# A minibinder for a lipocalin-like domain-containing protein

The target is a lipocalin-like domain-containing protein from Pseudomonadota.

Target sequence: MSAAHKMTGLLVCLLPLALPAHAATDNRQLLGTWTLTASDNVNPDGSRLHLYGDDPQGTLNFDATGHYSLQIMSKVRPKFAANDKSKGTPEEYRATVVGTQCHFGTYTINEKDHTITMHVEHATYSNWEGANLTWPYTVDSERATFTVPHPSIGGPGVYGEIAYVRTH

Starting binder sequence: MVEEIRRLLDLIENSGDAAVRRAARDRIKEMGKDRKSMPDEARRILQMALIAAWVNKNQERAQ

A model of the two together, with the target as the first chain:
Amino acid sequence: MSAAHKMTGLLVCLLPLALPAHAATDNRQLLGTWTLTASDNVNPDGSRLHLYGDDPQGTLNFDATGHYSLQIMSKVRPKFAANDKSKGTPEEYRATVVGTQCHFGTYTINEKDHTITMHVEHATYSNWEGANLTWPYTVDSERATFTVPHPSIGGPGVYGEIAYVRTH
Amino acid sequence: MVEEIRRLLDLIENSGDAAVRRAARDRIKEMGKDRKSMPDEARRILQMALIAAWVNKNQERAQ
């Protein structure tokens, strides 16, 4: 009996990718698709900016493989008059950039702290690429909310609040 | 209405006079109370002006 057969057999049996079932259980309430209902920046004095207008549009999806995608769009973005996105006006480009936030990547959940960490692979606001965005959350079967401690617009002491309802 | 909002936005972003910037921010905030009744073009530029006013006020408060 050779040690090589035992080591080869143990190596095959120890393929550890089989089942970390604990990670899938940890994100169960957030799994699925969410429809945006509000996205605000909040000053320390409690005053609010509706960052994507009064009727923001968007989705947020968390899948069982540990990937997320987020899309937010202001409903008041212009159409480009030239119908060619390489020929926009400065106003058209500015309103489109400020009125859009999309990013995707992987996520982890800390259920003890009620925080989600999004590991941003790509983003329309490219300053967030490669960042780890840690957001306190609340969730139930119908609603999810997130706090954004360092939003992309607003300065010191400003935080974001984002609200969703479950899609389907 | 669109040209007024553009002028106020320019004052908020480019005036060196804090009183002028504050007056422009106040006018934009007041116009924002009626934003649902505005034509689409005015609402689009108003949204940019509301954001600019917010940022400008926050920068002054942090100073």

All structures and binding outcomes given here are computed predictions; none has been measured.

## R6E, R35M, L50Q and N58R

Problem: The starting design is the first parent. In its helix 1, R6 packs on target E91 and forms a salt bridge with it. R35 in helix 2 pairs with target D54. In helix 3, L50 grazes target L49, while N58 hydrogen-bonds to target N43 and the backbone of G154. What happens to binding when the binder carries all four mutations?

Solution: Binding probably deteriorates, by a large margin, and the parent stays. The variant has no reliably modelled pose, so its new contacts are unknown. One likely factor is charge: R6E would set a negative side chain near the target's negative E91. The round cannot divide the blame among the four.

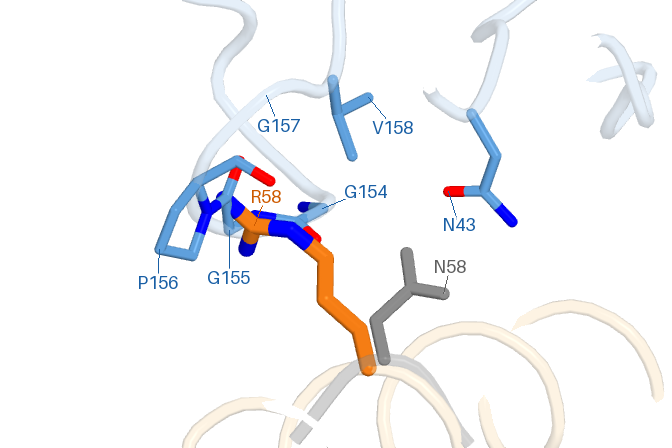
Close-up of N58R laid onto the earlier design's pose, with the old side chain gray, the new one orange and target residues N43, G154, G155, P156, G157 and V158 blue. The close-ups each come from a single predicted structure, whose polar contacts are dashed; a bond that most other predictions lack is treated as absent in the text.

## I51L

Problem: I51, in helix 3, packs on target L49 and I153. Compare the I51L variant with the parent: which is predicted to bind more tightly?

Solution: The parent, plainly, and it is kept. L51 still reaches I153 but swaps L49 for V98. Elsewhere, binder R6 no longer packs on E91, and R61 loses its hydrogen bond to N43. Both side chains are nonpolar and equal in size, so the likely issue is shape: isoleucine's branching seems to suit this spot better.

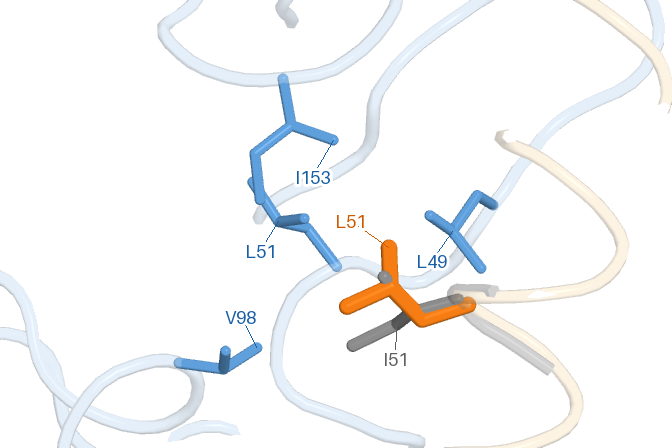
Close-up of I51L with target residues L49, L51, V98 and I153.

## N58Q

Problem: N58, in helix 3, hydrogen-bonds to target N43 and to the backbone of G154. Glutamine has the same amide on a longer side chain. Should I expect N58Q to leave predicted binding intact, or change it?

Solution: Change it, for the worse; the parent remains. Q58 keeps the bond to N43 and packs on V158, but the link to G154's backbone is gone, as is binder R61's hydrogen bond to N43. The extra length probably costs the residue its double role.

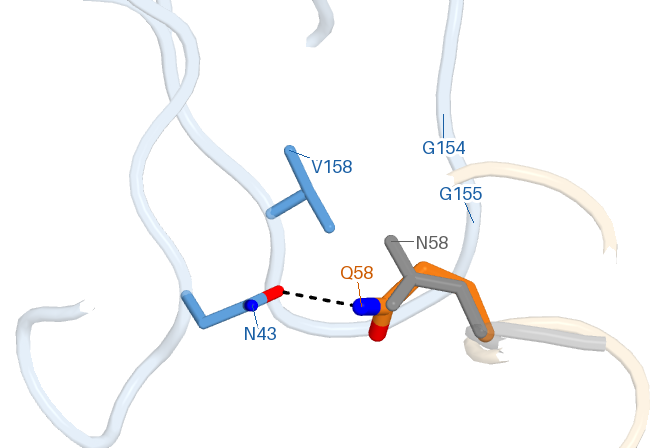
Close-up of N58Q with target residues N43, G154, G155 and V158.

## N58H

Problem: The same asparagine, with the same bonds to N43 and G154, now becomes histidine, a ring that can still hydrogen-bond. Is N58H deleterious to predicted binding?

Solution: Yes, plainly so, and the parent is unchanged. H58 bonds to N43 and packs on it, and binder W54 gains a hydrogen bond to N43. Against that, the bond to G154's backbone disappears, along with R6's packing on E91 and R61's bond to N43. As with glutamine, losing the G154 link is a likely part of the cost.

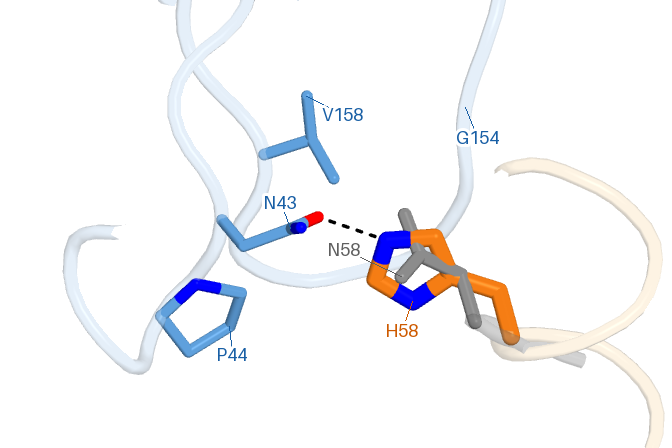
Close-up of N58H with target residues N43, P44, G154 and V158.

## E13D, R35N, I51L and A62F

Problem: E13 in helix 1 forms a salt bridge with target R94, and R35 in helix 2 forms one with D54. In helix 3, I51 packs on L49 and I153, and A62 packs on P156. What happens to binding when all four change?

Solution: Binding probably deteriorates, and by a lot, so the parent stands. No trustworthy pose comes with the variant, which leaves the contacts silent. R35N removes a positive charge that faced D54, a plausible contributor, but the four effects cannot be separated.

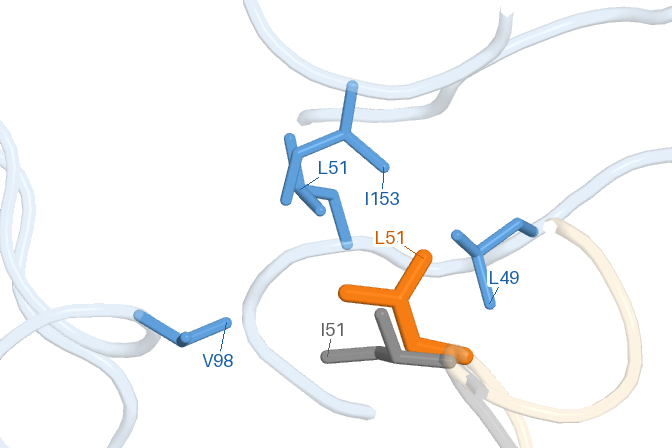
Close-up of I51L laid onto the earlier design's pose, with target residues L49, L51, V98 and I153.

## Q47Y, M48Y, W54N and R61H

Problem: All four sit in helix 3. Q47 hydrogen-bonds to the backbone of target H50 and L51 and packs on V76. M48 packs on R94, A95 and V98. W54 covers N41, V42, N43, S47, R48, L49 and V158. R61 bonds to N43 and packs on it. Compare the variant with the parent: which is predicted to bind more tightly?

Solution: The parent does, by a wide margin, and it is retained. The model gives no dependable placement for the variant. Replacing a broad aromatic ring with small, polar asparagine at 54 probably sacrifices much contact, though the other three mutations may share the damage.

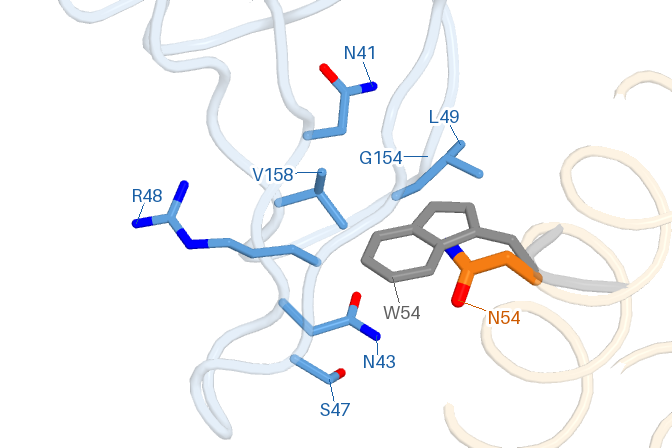
Close-up of W54N laid onto the earlier design's pose, with target residues N41, N43, S47, R48, L49, G154 and V158.

## L9V, K36R, R44M and L50F

Problem: R44, in helix 3, packs on target V76 and P78. The others sit at the edge: L9 (helix 1) only just reaches R94, K36 (helix 2) D54, and L50 (helix 3) L49. Should I expect this set to leave predicted binding intact, or change it?

Solution: Leave it about intact, so the parent is not replaced. M44 holds V76 and P78 and adds A95, and R36 forms a salt bridge with D54. V9 has no lasting contact, F50 still only grazes L49, and R6 stops packing on E91. Gains and losses may cancel, but the round cannot show which mutation does what.

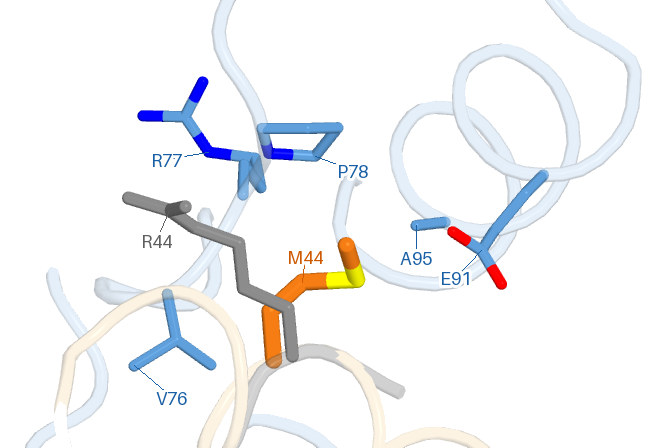
Close-up of R44M with target residues V76, R77, P78, E91 and A95.

## R44Q

Problem: Here R44, packed on target V76 and P78, changes alone to glutamine, which is polar but uncharged. Is R44Q deleterious to predicted binding?

Solution: No; it is advantageous, and R44Q becomes the parent. Q44 keeps V76 and P78 and also packs on R77. A likely reason is that the mutation takes a positive charge away from the target's own positive R77.

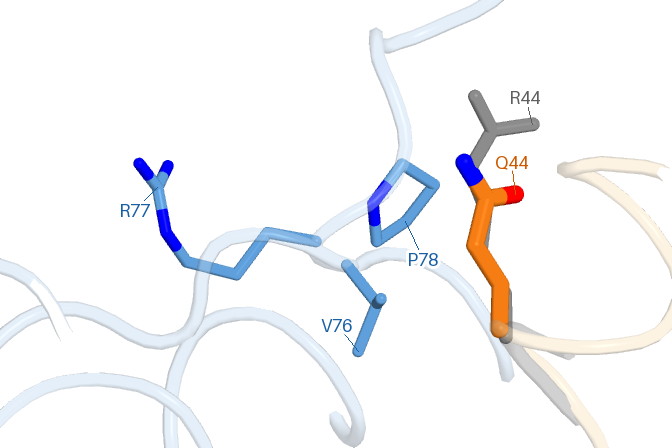
Close-up of R44Q with target residues V76, R77 and P78.

## W54F

Problem: In the current parent, W54 of helix 3 packs on target N41, V42, N43, S47, R48 and L49. Phenylalanine is a smaller aromatic. What happens to binding when the binder carries W54F?

Solution: Binding probably improves, and W54F joins the parent. F54 gives up S47, gains V158, and its backbone hydrogen-bonds to N43. Nearby, K57 forms a salt bridge with D45, while N58 packs on N43 and bonds to the backbone of P156. N58 and R61 lose their hydrogen bonds to N43, and I51 its contact with I153. The smaller ring probably keeps the nonpolar cover while letting its neighbors settle differently.

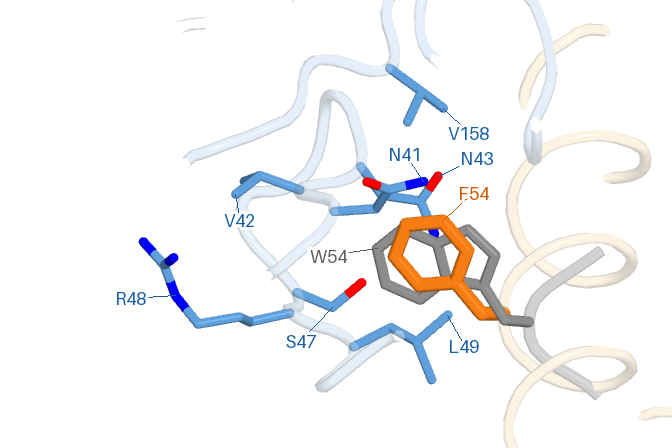
Close-up of W54F with target residues N41, V42, N43, S47, R48, L49 and V158.

## R43L

Problem: R43, in helix 3, sits at the rim and makes only slight contact with target V76. Compare the R43L variant with the parent: which is predicted to bind more tightly?

Solution: Neither; they look equivalent, and the parent stays. L43 touches V76 as lightly as arginine did, which fits a side chain that contributes little here.

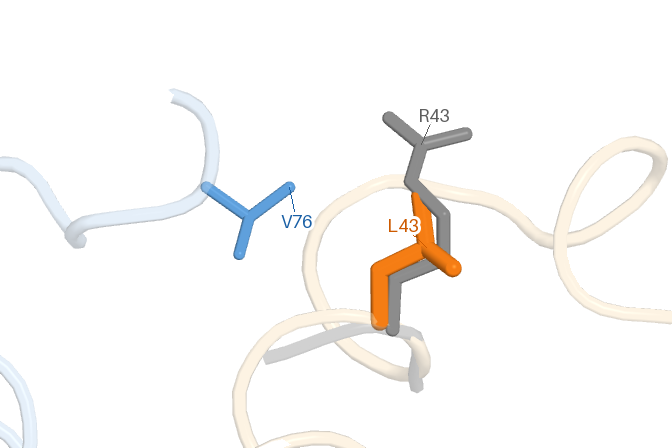
Close-up of R43L with target residue V76.

## I45T

Problem: I45, in helix 3, packs on target E91. Threonine is smaller and more polar. Should I expect I45T to leave predicted binding intact, or change it?

Solution: Leave it about intact; the parent is kept. T45 has no stable contact with the target, so the packing on E91 appears to be worth little. That is plausible for a nonpolar side chain against a charged one.

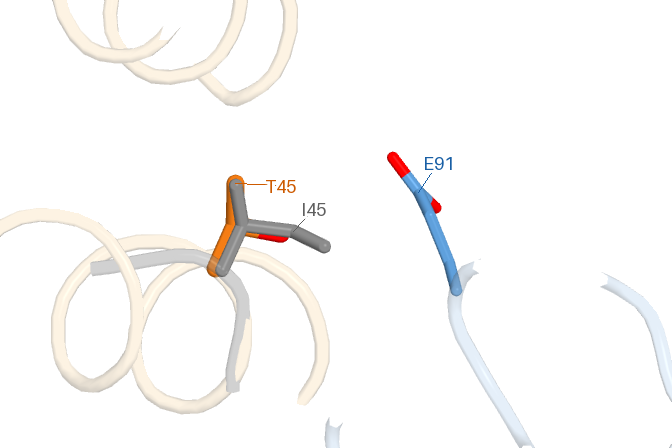
Close-up of I45T with target residue E91.

## M48F

Problem: M48, in helix 3, packs on target R94, A95 and V98. Is M48F deleterious to predicted binding?

Solution: Yes, severely, and the parent holds. F48 keeps R94 and V98 but loses A95, and binder I45 comes away from E91. N58 regains its hydrogen bond to N43 and packs on G155 instead of N43. The likely problem is a stiff, bulky ring where a flexible chain had fitted.

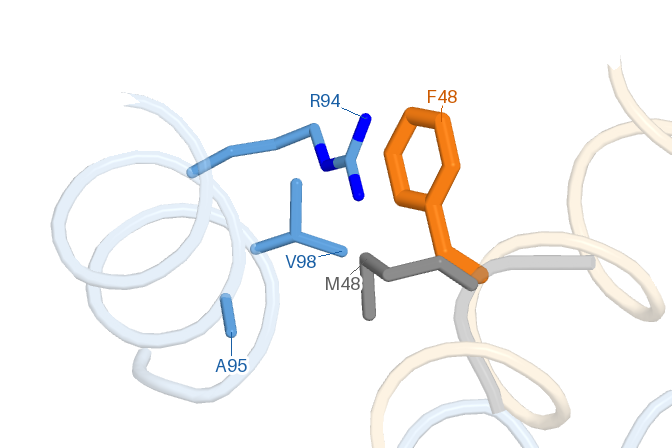
Close-up of M48F with target residues R94, A95 and V98.

## D40Y, Q44Y, M48L and R61F

Problem: All four lie in helix 3. D40 has no steady target contact, Q44 packs on V76, R77 and P78, M48 on R94, A95 and V98, and R61 on P44. What happens to binding when they change together?

Solution: Binding probably improves, and the whole set enters the parent. Y40 packs on V76 and R77 and hydrogen-bonds to R77's backbone. Y44 keeps all three of its contacts, L48 keeps R94 and A95, and F61 packs on N43, P44 and D45. I51 gains V98, and N58 bonds to N43 and packs on G154 rather than N43. R35's salt bridge with D54 and Q47's packing on V76 are lost. Added aromatic surface is the likely benefit, though no single mutation can claim it.

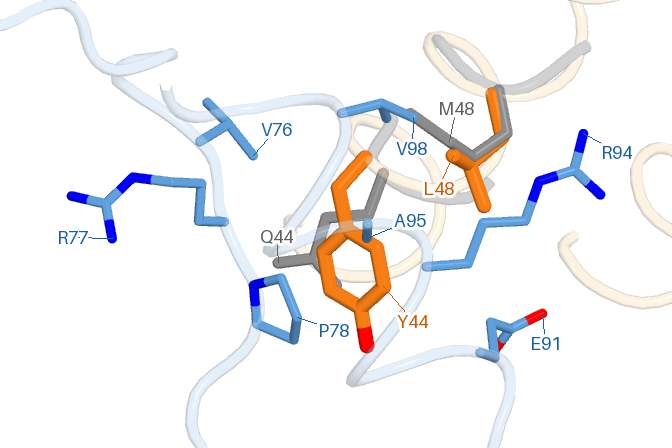
Close-up of Q44Y and M48L with target residues V76, R77, P78, E91, R94, A95 and V98.

## K29N

Problem: K29, in helix 2, has no steady contact with the target. Compare the K29N variant with the parent: which is predicted to bind more tightly?

Solution: Neither; the two look level, and the parent remains. N29 makes no steady contact either, so a near-zero effect is unsurprising.

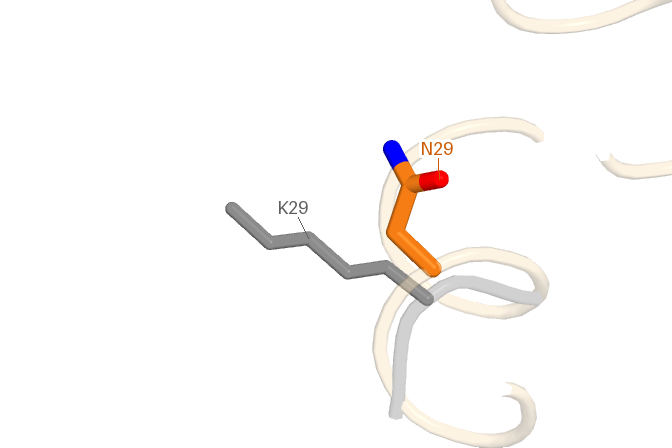
Close-up of K29N, where no target residue is close enough to be drawn.

## L46V

Problem: L46, in helix 3, also lacks steady target contact. Should I expect L46V to leave predicted binding intact, or change it?

Solution: Change it, much for the worse, so the parent stays. V46 touches nothing on the target, yet the binder's whole pose shifts. Leucine may matter inside the binder, where a smaller nonpolar side chain could fill space less well; the target contacts cannot confirm this.

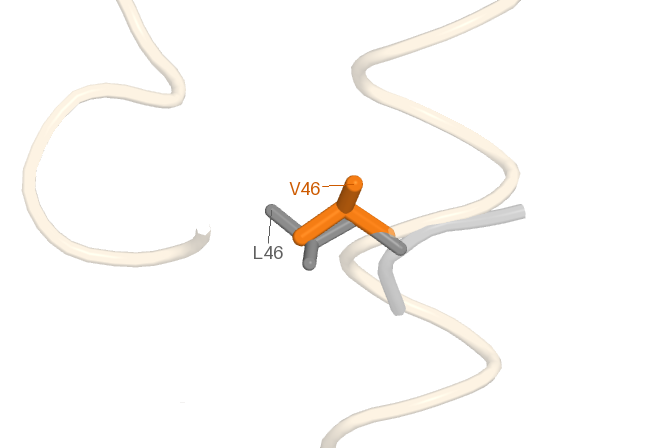
Close-up of L46V, with the old binder laid onto the new pose and no target residue close enough to be drawn.

## R43L, on the current parent

Problem: R43 still only brushes target V76, but its helix 3 neighbors now include Y40 and Y44. Is R43L deleterious to predicted binding in this setting?

Solution: Yes, plainly, and the parent is kept. Yet L43 packs on V76, R35 regains its salt bridge with D54, and Y44 adds A95. These contacts do not explain the loss. The mutation looked neutral before the latest changes, so its effect seems to depend on context.

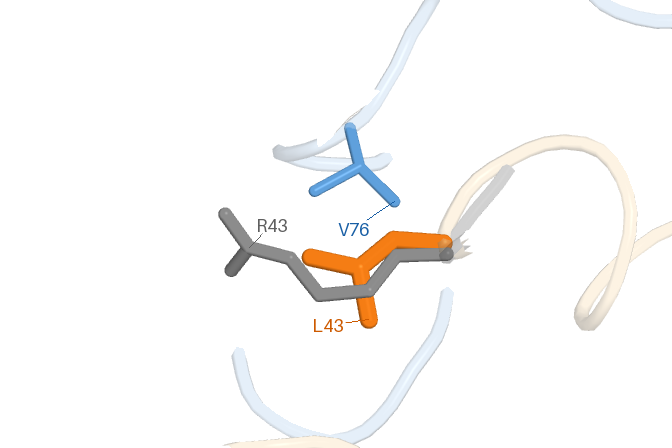
Close-up of R43L on the later parent, with target residue V76.

## R6K

Problem: R6, in helix 1, forms a salt bridge with target E91. Lysine keeps the positive charge. What happens to binding when the binder carries R6K?

Solution: Binding probably deteriorates, and the parent is unchanged. K6 packs on E91 without the salt bridge, a likely reason for the loss. It comes despite Y44 gaining A95 and binder E41 no longer crowding E91 with like charge.

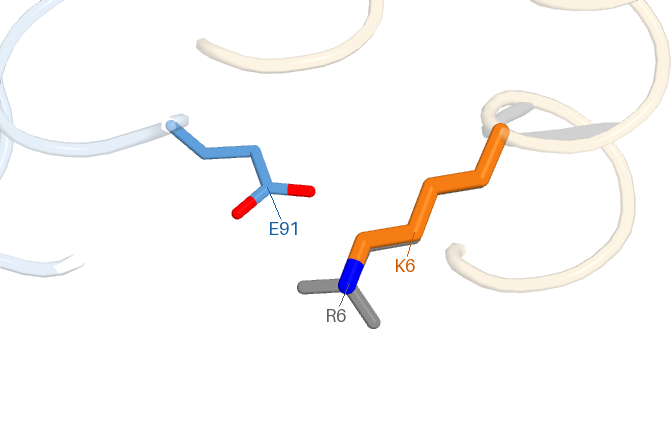
Close-up of R6K with target residue E91.

## The final design

The best design overall is the parent set by the D40Y, Q44Y, M48L and R61F round, which also carries W54F. It is predicted to bind far better than the starting design.

Final binder sequence: MVEEIRRLLDLIENSGDAAVRRAARDRIKEMGKDRKSMPYEARYILQLALIAAFVNKNQEFAQ

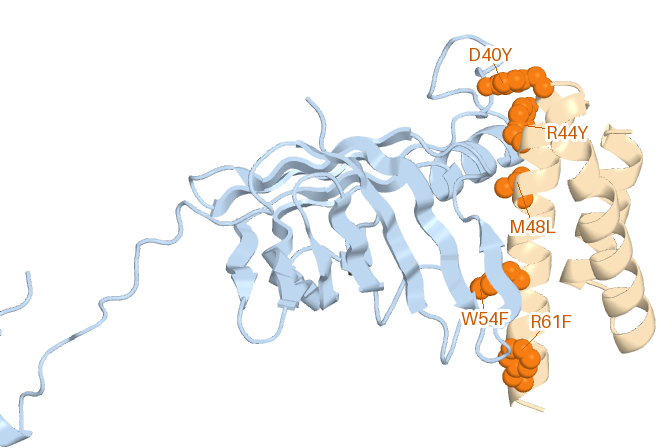
The whole final complex, target pale blue and binder pale orange, with side chains that differ from the start as orange spheres.

## What this target wants from a binder

The predictions favor a third helix that carries most of the interface. Position 54 wants an aromatic, with phenylalanine ahead of tryptophan, over the target's N41 to L49 stretch. Position 58 wants asparagine, since glutamine and histidine both lose ground. Position 51 favors isoleucine over leucine.

Near V76, R77 and P78, position 44 does better with uncharged glutamine than with arginine. Tyrosines at 40 and 44 and phenylalanine at 61 also look favorable, but only as a group that includes M48L. Position 48 accepts leucine in that group, while phenylalanine there is strongly disfavored.

At the edge, arginine at 6 suits E91 better than lysine. E13 with R94 and K57 with D45 are reasonable charge pairs to keep, though neither is tested alone. The pairing of R35 with D54 seems dispensable, since the best design lacks it.

Avoid assuming that a residue without target contact is free to change: K29 is tolerant, L46 is not. And retest apparently neutral sites such as 43 once their neighbors change.